Substitutions in a minibinder directed at Providencia TonB

Target, the energy transducer TonB from Providencia: MGQPKNGMSNLADTQQINAYREKLRQEVERHKRYPRRAKSMKKQGVAQVQFRLTETGEITSARIVSSSGSELLDNAALAAVEKSQSVGKPPSGFAHIVTFKIEFK

Starting binder, 90 residues: NKLKEEIEKEENRLFKRLNYIVEKAKRTGNYKKYKKEFRKIDKELDDYFDEFDKKPESDDLARRRMKKFAKRMTKKLDELEKAIKKSKKQ

Predicted structure:
């Protein structure tokens, strides 16, 4: 009982994973707020936030795994992830531990 | 727009004042002790100016409310700095 053809199946799986990742990124970005004190001090940088996804797509266990160099920006990145709501059930094969780069420029 | 420039000046003044106090606390070993209070003031300032950006009021009302807010926050910051100076030996 055949699996789908290799090229079409792999492309469709990759497209589902990429689409979900983009929805998840958009949800996190929707909650990203550049802290006003950081803007006033002209702080910029990239924080990497790692978090877990439940089977229903709920975000848990968010933590900084690479600092932006600013506690203000790190806390803002954490807050953006923690405020993010599920964007739906993750597709089959999507990682349950996710790391996002959250940039402030 | 003159009002917007006035608000931005007060915003910058208040955040620079807070930053000065935070950096002083770090240099004197008091940052961890006052970290929650710094975050509370930071959030109060952030929320106020975010709300202003979304729904600006009339010039007169907005100016009066902002000056009252700035006066209240300046008092909080002065009291906080005074408390930290008192704590520098510990």
């Amino acid at each position: 009982m055949g699996q789908p053809k290799n090229g079409m199946s792999n492309l469709a799986d990759t497209q589902q994973i990429n689409a979900y990742r983009e929805k998840l990124r958009q949800e996190v970005e929707r909650h990203k707020r550049y802290p006003r004190r950081a803007k006033s001090m002209k702080k910029q940088g990239v924080a990497q936030v790692q978090f877990r996804l439940t089977e229903t797509g709920e975000i848990t266990s968010a933590r900084i795994v690479s600092s932006s160099g600013s506690e203000l920006l790190d806390n803002a990145a954490l807050a953006a992830v923690e405020k993010s709501q599920s964007v739906g059930k993750p597709p089959s094969g999507f990682a349950h531990i996710v790391t996002f780069k959250i940039e402030f420029k | 727009n003159k009002l917007k420039e006035e608000i931005e000046k007060e915003e910058n003044r208040l955040f620079k004042r807070l930053n000065y106090i935070v950096e002083k606390a770090k240099r004197t070993g008091n940052y961890k002790k006052y970290k929650k209070e710094f975050r509370k003031i930071d959030k109060e300032l952030d929320d106020y100016f975010d709300e202003f950006d979304k729904k600006p009021e009339s010039d007169d009302l907005a100016r009066r409310r902002m000056k009252k807010f700035a006066k209240r926050m300046t008092k909080k910051l002065d009291e906080l700095e005074k408390a930290i100076k008192k704590s520098k030996k510990q």

In the starting model, binder helices 1 and 2 met the target around two adjacent arginines. Target R36 formed salt bridges with binder E11, D50 and D53, while target R37 paired with binder D42 and lay against binder F15 and L18. Nearby, target E71 engaged binder Y31 and K35. All structures and binding effects described here, however plausible, were computed rather than measured. Substitutions always refer to the binder, and each variant was built on and compared with the baseline, the best design up to that point.

(1) E11D+Y31M altered the salt-bridge partner of target R36 and the tyrosine hydrogen-bonded to target E71. When the pair was applied, contact with the target was predicted to weaken. No reliable binding arrangement emerged, and the baseline stood. Aspartate has less reach than glutamate and methionine lacks a hydroxyl, so either substitution may have cost a polar contact.

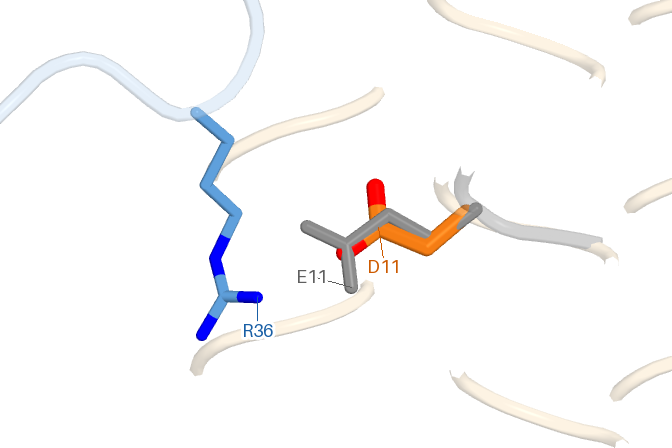
E11D near target R36, overlaid on the baseline pose, with the old side chain gray, the new one orange and target residues blue. Throughout, dashed lines are the polar contacts of just the one model drawn; the description keeps to bonds found in a majority of the models.

(2) Y31A+D53S replaced the ring lying against target E71 and a carboxylate paired with target R36. With these substitutions, the modelled binder appeared to bind less tightly. Its placement was uncertain, perhaps because the small, neutral replacements could reproduce neither interaction, and it was set aside.

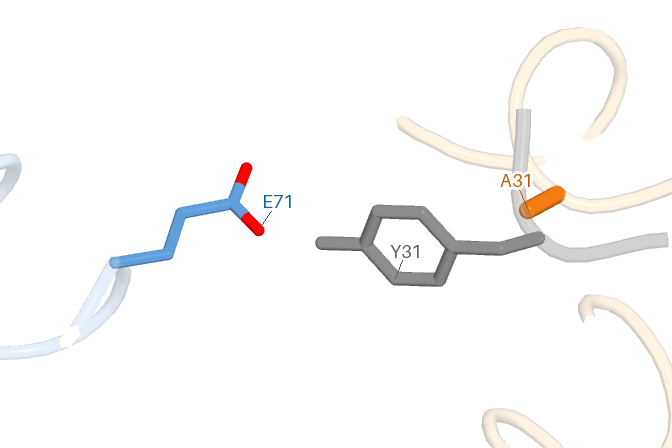
Y31A beside target E71.

(3) Y31I+D42S changed the same tyrosine and the aspartate bridged to target R37. The combination was predicted to disfavor binding and was not kept. The model settled on no definite complex. Serine cannot offset the charge of arginine, nor can an isoleucine side chain hydrogen-bond, so both losses may have mattered.

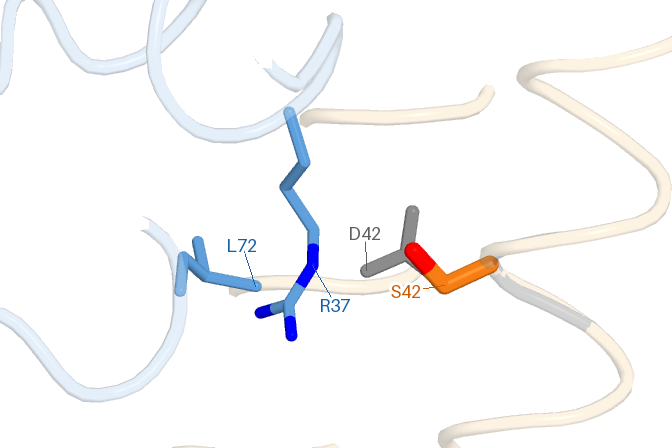
D42S overlaid on the baseline pose, with target R37 and L72.

(4) E5R+N19P+Y34F+R39Y involved two residues without lasting target contacts, E5 and Y34. N19 hydrogen-bonded to target R37 and rested on M41, while binder R39 grazed target E71 and N75. In this variant, predicted recognition of the target was poorer. No dependable pose was obtained, and the baseline remained. Proline removes the side-chain amide and may also have distorted helix 1, although its effect was not isolated.

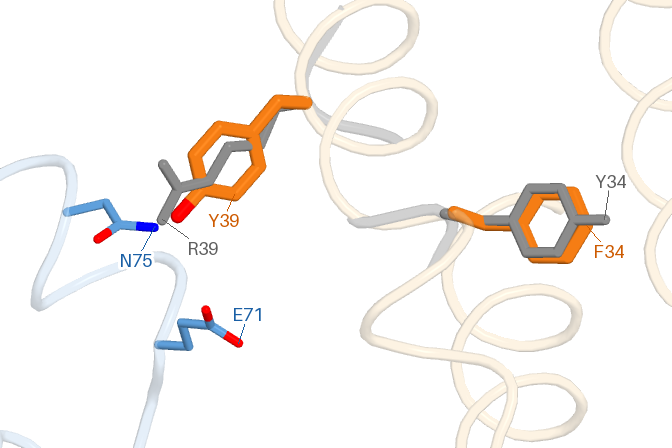
R39Y and Y34F overlaid on the baseline pose, with target E71 and N75.

(5) L45F+D53E enlarged two helix 2 residues: L45, which had no steady target partner, and D53, which paired with target R36. Relative to the baseline, the predicted interaction became much stronger, and both substitutions were carried forward. E53 kept the salt bridge, and F45 lightly brushed the same arginine. A longer acid or better packing between the binder's helices may have helped, but the contacts alone did not explain so large a gain.

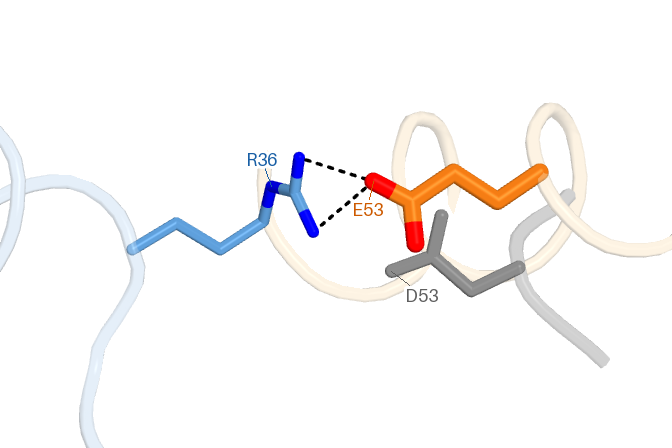
D53E beside target R36.

(6) E37D+D46N changed E37, which made no sustained target contact, and D46, which lay against target R36 and hydrogen-bonded to its backbone. The computed result was severely impaired binding, and the pair was discarded. The binder could not be placed reliably. Losing a negative charge beside the target arginines may have been costly in this sequence, though aspartate at 37 could also have destabilized the helix.

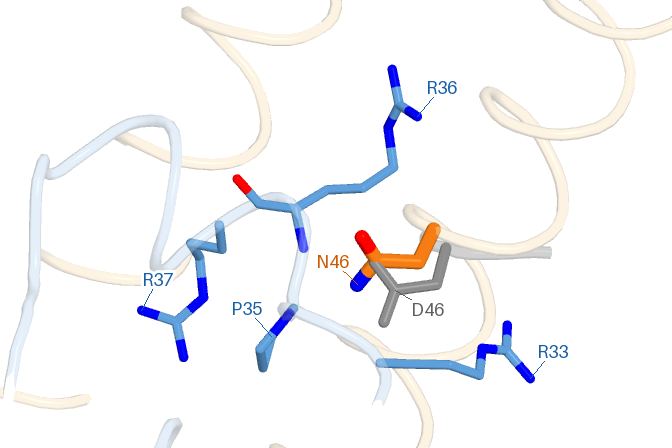
D46N overlaid on the baseline pose, with target R33, P35, R36 and R37.

(7) E11L+F45Q replaced an acid bridged to target R36 and the ring that skimmed it. Once both were applied, contact with the target was expected to weaken sharply. No convincing complex formed, and neither was retained. Leucine cannot form a salt bridge, and a polar glutamine may have disturbed hydrophobic packing within the binder.

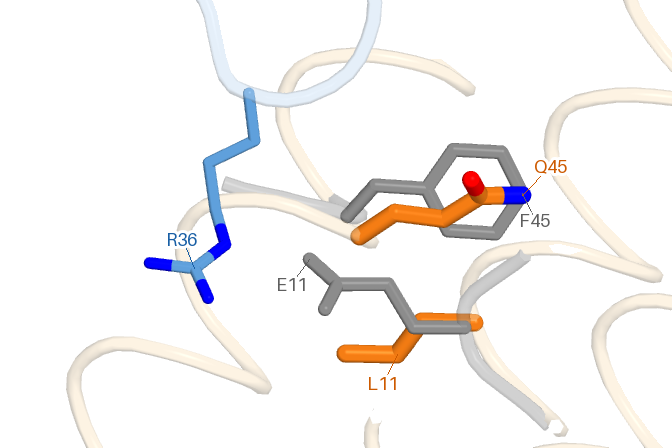
E11L and F45Q overlaid on the baseline pose, with target R36.

(8) F15M+D46H+D50E+E53N reworked the surroundings of target R36. Binder F15 lay against target R36, R37 and S40, binder D46 bonded to the R36 backbone, and binder D50 and E53 paired with its side chain. With this set, the binder appeared in the model to bind far less tightly, so the baseline stood. Its position was unresolved, possibly because an aromatic surface and two negative charges were removed together.

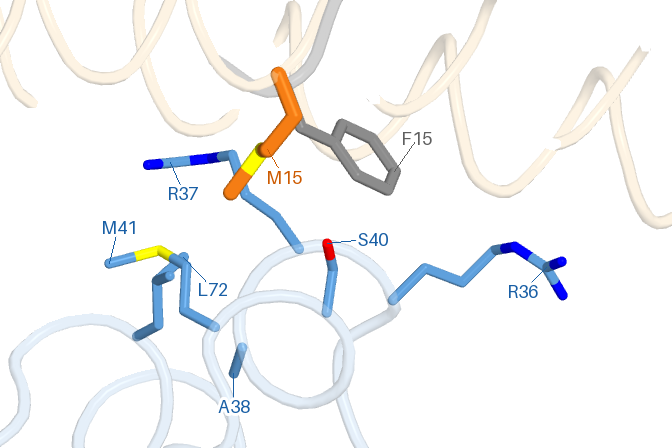
F15M overlaid on the baseline pose, with target residues including R36, R37, S40 and M41.

(9) R39Y+K43E+F49G+E57D altered R39, which hydrogen-bonded to target N75, and F49, which rested on target R36. K43 and loop residue E57 had no persistent target contacts. The set was predicted to favor binding and became the baseline. Y39 lay against target N75, E43 grazed target R33 and K83, and G49 scarcely reached target R36. Elsewhere, binder K26 gained a salt bridge to target E71, while target R33 gained a salt bridge with binder D47 and a backbone hydrogen bond with binder D46. Binder D50 and E53 lost their bridges to target R36, and binder N19 left target M41. The benefit may have come from spreading the interactions across more of the site.

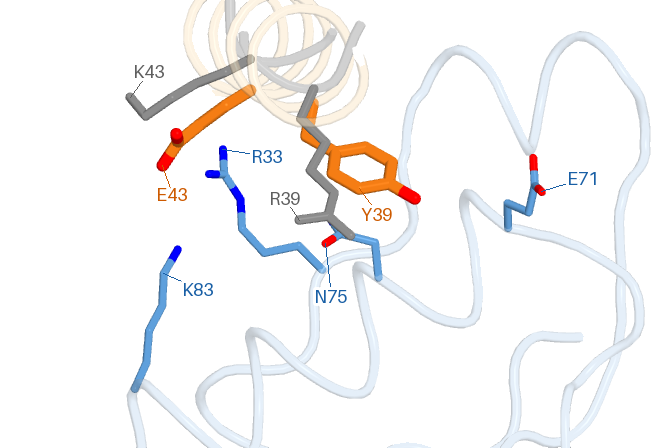
R39Y and K43E with target R33, E71, N75 and K83.

(10) E43M+D46N+R65K+M66L changed E43, in marginal contact with target R33 and K83, and D46, hydrogen-bonded to target R33 and the R36 backbone. R65 and M66, in helix 3, had no regular target partners. In this variant, computed recognition was better, and all four substitutions were carried forward. M43 packed against target R33 and P35, while N46 bonded to the backbone of target Y34 and R36 and lay against P35 and R36. Binder Y39 shifted from target N75 to A76 and A79, and binder K35 gained a backbone hydrogen bond with N75. Contacts from binder N12 to target S40 and from binder D42 to target L72 were lost. Methionine suits a nonpolar proline surface, and asparagine can both donate and accept hydrogen bonds. Given variant 6, any benefit of D46N probably depended on the surrounding sequence.

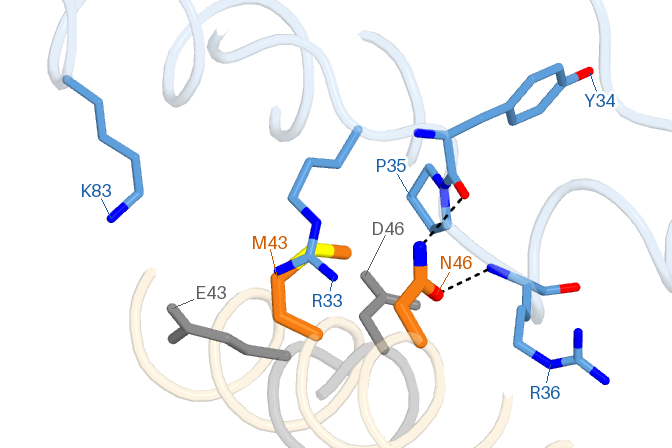
D46N and E43M with target R33, Y34, P35, R36 and K83.

(11) F15L+K26E+K36R+G49A replaced the ring covering target R36, R37 and S40 and the lysine paired with target E71. Binder K36 and G49 only brushed target E82 and R36, respectively. Relative to the baseline, the predicted interaction was much weaker, and the set was dropped. L15 reached only target R37, and binder E26 and R36 held no stable contacts, although A49 packed against target R36. Reduced coverage at 15 and charge reversal near target E71 were plausible causes.

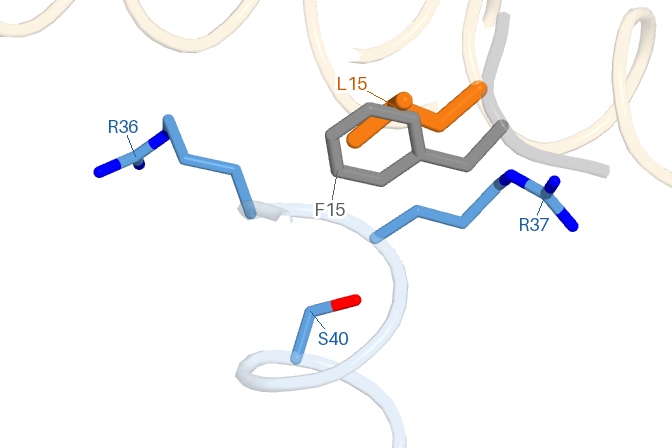
F15L with target R36, R37 and S40.

(12) E11Y+K26N+Y31K+N46D changed salt-bridge partners of target R36 and E71, a tyrosine now only grazing target E71 and N75, and the amide bonded to the backbone of target Y34 and R36. The calculation gave greatly impaired binding, leaving the baseline in place. There was no trustworthy pose to inspect. Earlier baselines had accommodated D46, so the loss of charge at 11 and 26 may well have contributed.

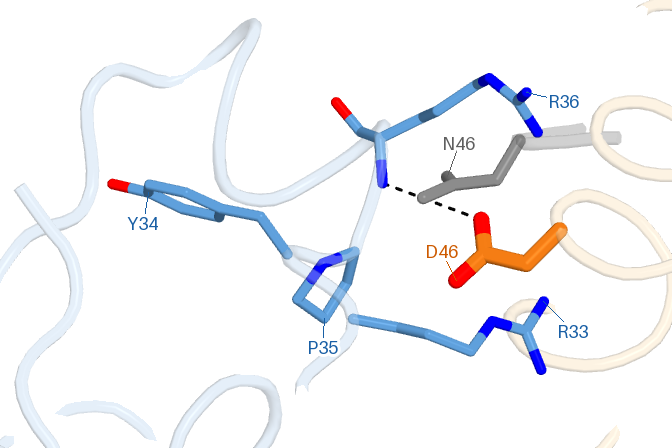
N46D with target R33, Y34, P35 and R36.

(13) Y31V+N46W+D47W+D50E altered the peripheral Y31, the backbone-binding N46 and two aspartates that by now paired with target R33. The combination was predicted to strongly disfavor binding and was rejected. No well-defined complex resulted. The tryptophans may have crowded the target loop while removing an amide and a charge suited to it.

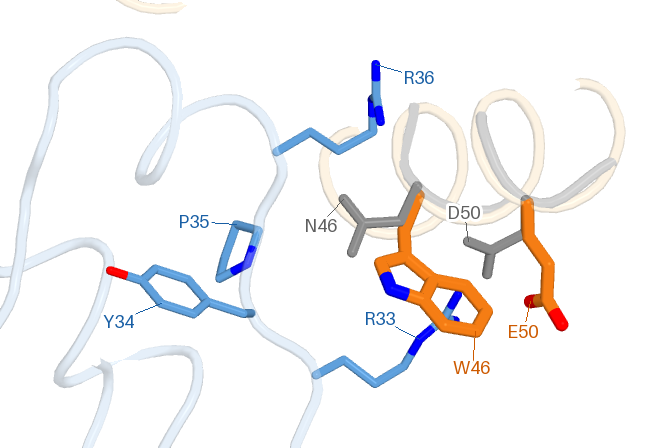
N46W and D50E overlaid on the baseline pose, with target R33, Y34, P35 and R36.

(14) F15R+N19G+K35V+Y39F affected F15 and N19, both contacting target R37, along with K35 on target N75 and Y39 on target A76 and A79. Predicted recognition was far poorer in this variant, which was not kept. Its docking was indeterminate. Arginine at 15 may have repelled the target arginines, and glycine at 19 may have loosened helix 1.

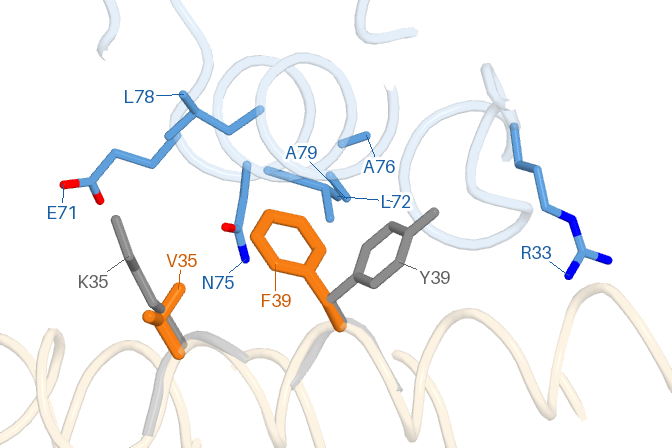
Y39F and K35V overlaid on the baseline pose, with target residues including N75, A76 and A79.

(15) F15M+Y31R+K35Y+M43L changed the ring over target R36, R37 and S40, the tyrosine near E71, the lysine on N75 and the methionine against R33 and P35. When these were applied, contact with the target was predicted to weaken greatly, and the baseline stood. R31 bridged to target E71, but binder K26 lost its own bridge there. Y35 hydrogen-bonded to target N75, M15 missed target S40, and L43 made no lasting contact. Binder Y39 and D42 also left target A76 and P35, respectively. The new polar contacts apparently could not compensate for the lost packing.

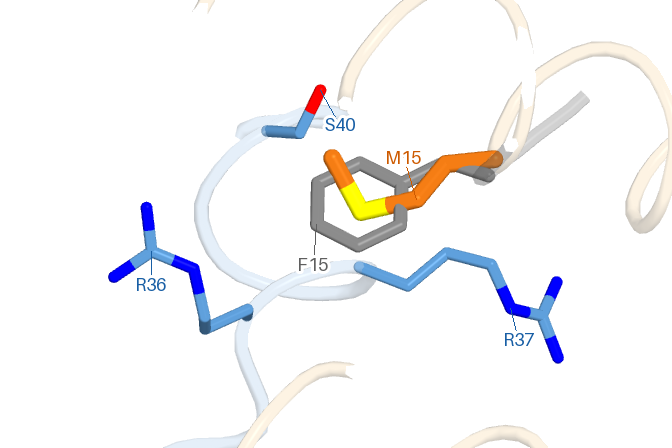
F15M with target R36, R37 and S40.

(16) F15Y+L18T+Y31A+D47I replaced two hydrophobic residues against target R37, the tyrosine skimming target E71 and N75, and an acid paired with target R33. With this set, the modelled binder appeared to bind much less tightly and was not adopted. Y15 and T18 kept their predecessors' partners, and E53 regained its bridge to target R36, but A31 and I47 were disengaged. Binder K35 lost its backbone bond to target N75, and packing against target A76 and P35 diminished. The missing charge at 47 and greater polarity in helix 1 may both have contributed.

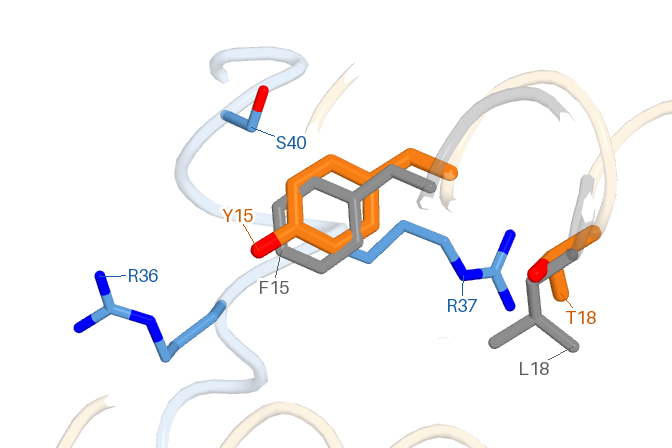
F15Y and L18T with target R36, R37 and S40.

The best design overall was variant 10, which carried R39Y+K43M+L45F+D46N+F49G+D53E+E57D+R65K+M66L relative to the start. Its interface was modelled with confidence, and its predicted binding was far better than that of the starting design.

Final binder: NKLKEEIEKEENRLFKRLNYIVEKAKRTGNYKKYKKEFYKIDMEFNDYGDEFEKKPDSDDLARRKLKKFAKRMTKKLDELEKAIKKSKKQ

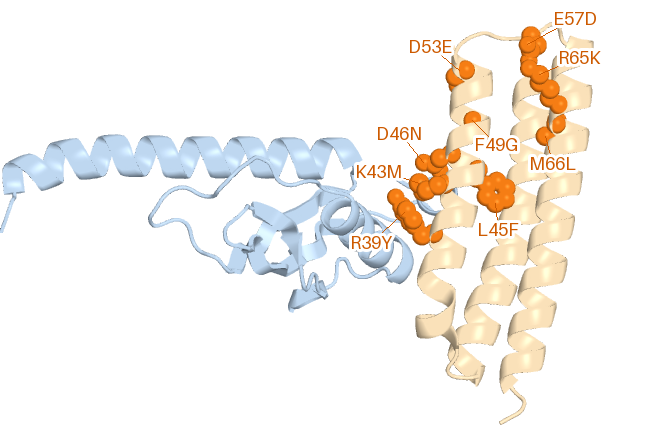
The final complex, with the target pale blue, the binder pale orange and side chains that differ from the start as orange spheres.

The predictions favored a binder that meets the target's arginines with acids: binder E11 for target R36, D42 for R37, and D47 and D50 for R33. They also favored a positive K26 opposite target E71. Packing came from an aromatic F15 and aliphatic L18 around target R37, a flexible M43 on target R33 and P35, and the Y39 ring over target A76 and A79. Binder N19 and K35 supplied hydrogen bonds, as did the compact N46 amide facing the target backbone, which was favored only in the later sequence context. F45 and E53 were jointly beneficial, although neither was a main contact in the final model. Because substitutions were never tested singly, the cautions are inferences: the predictions disfavored sets that removed the acids at 11, 42 or 47, replaced F15, K26 or Y31, put bulky rings at 46, or placed helix-breaking residues at 19.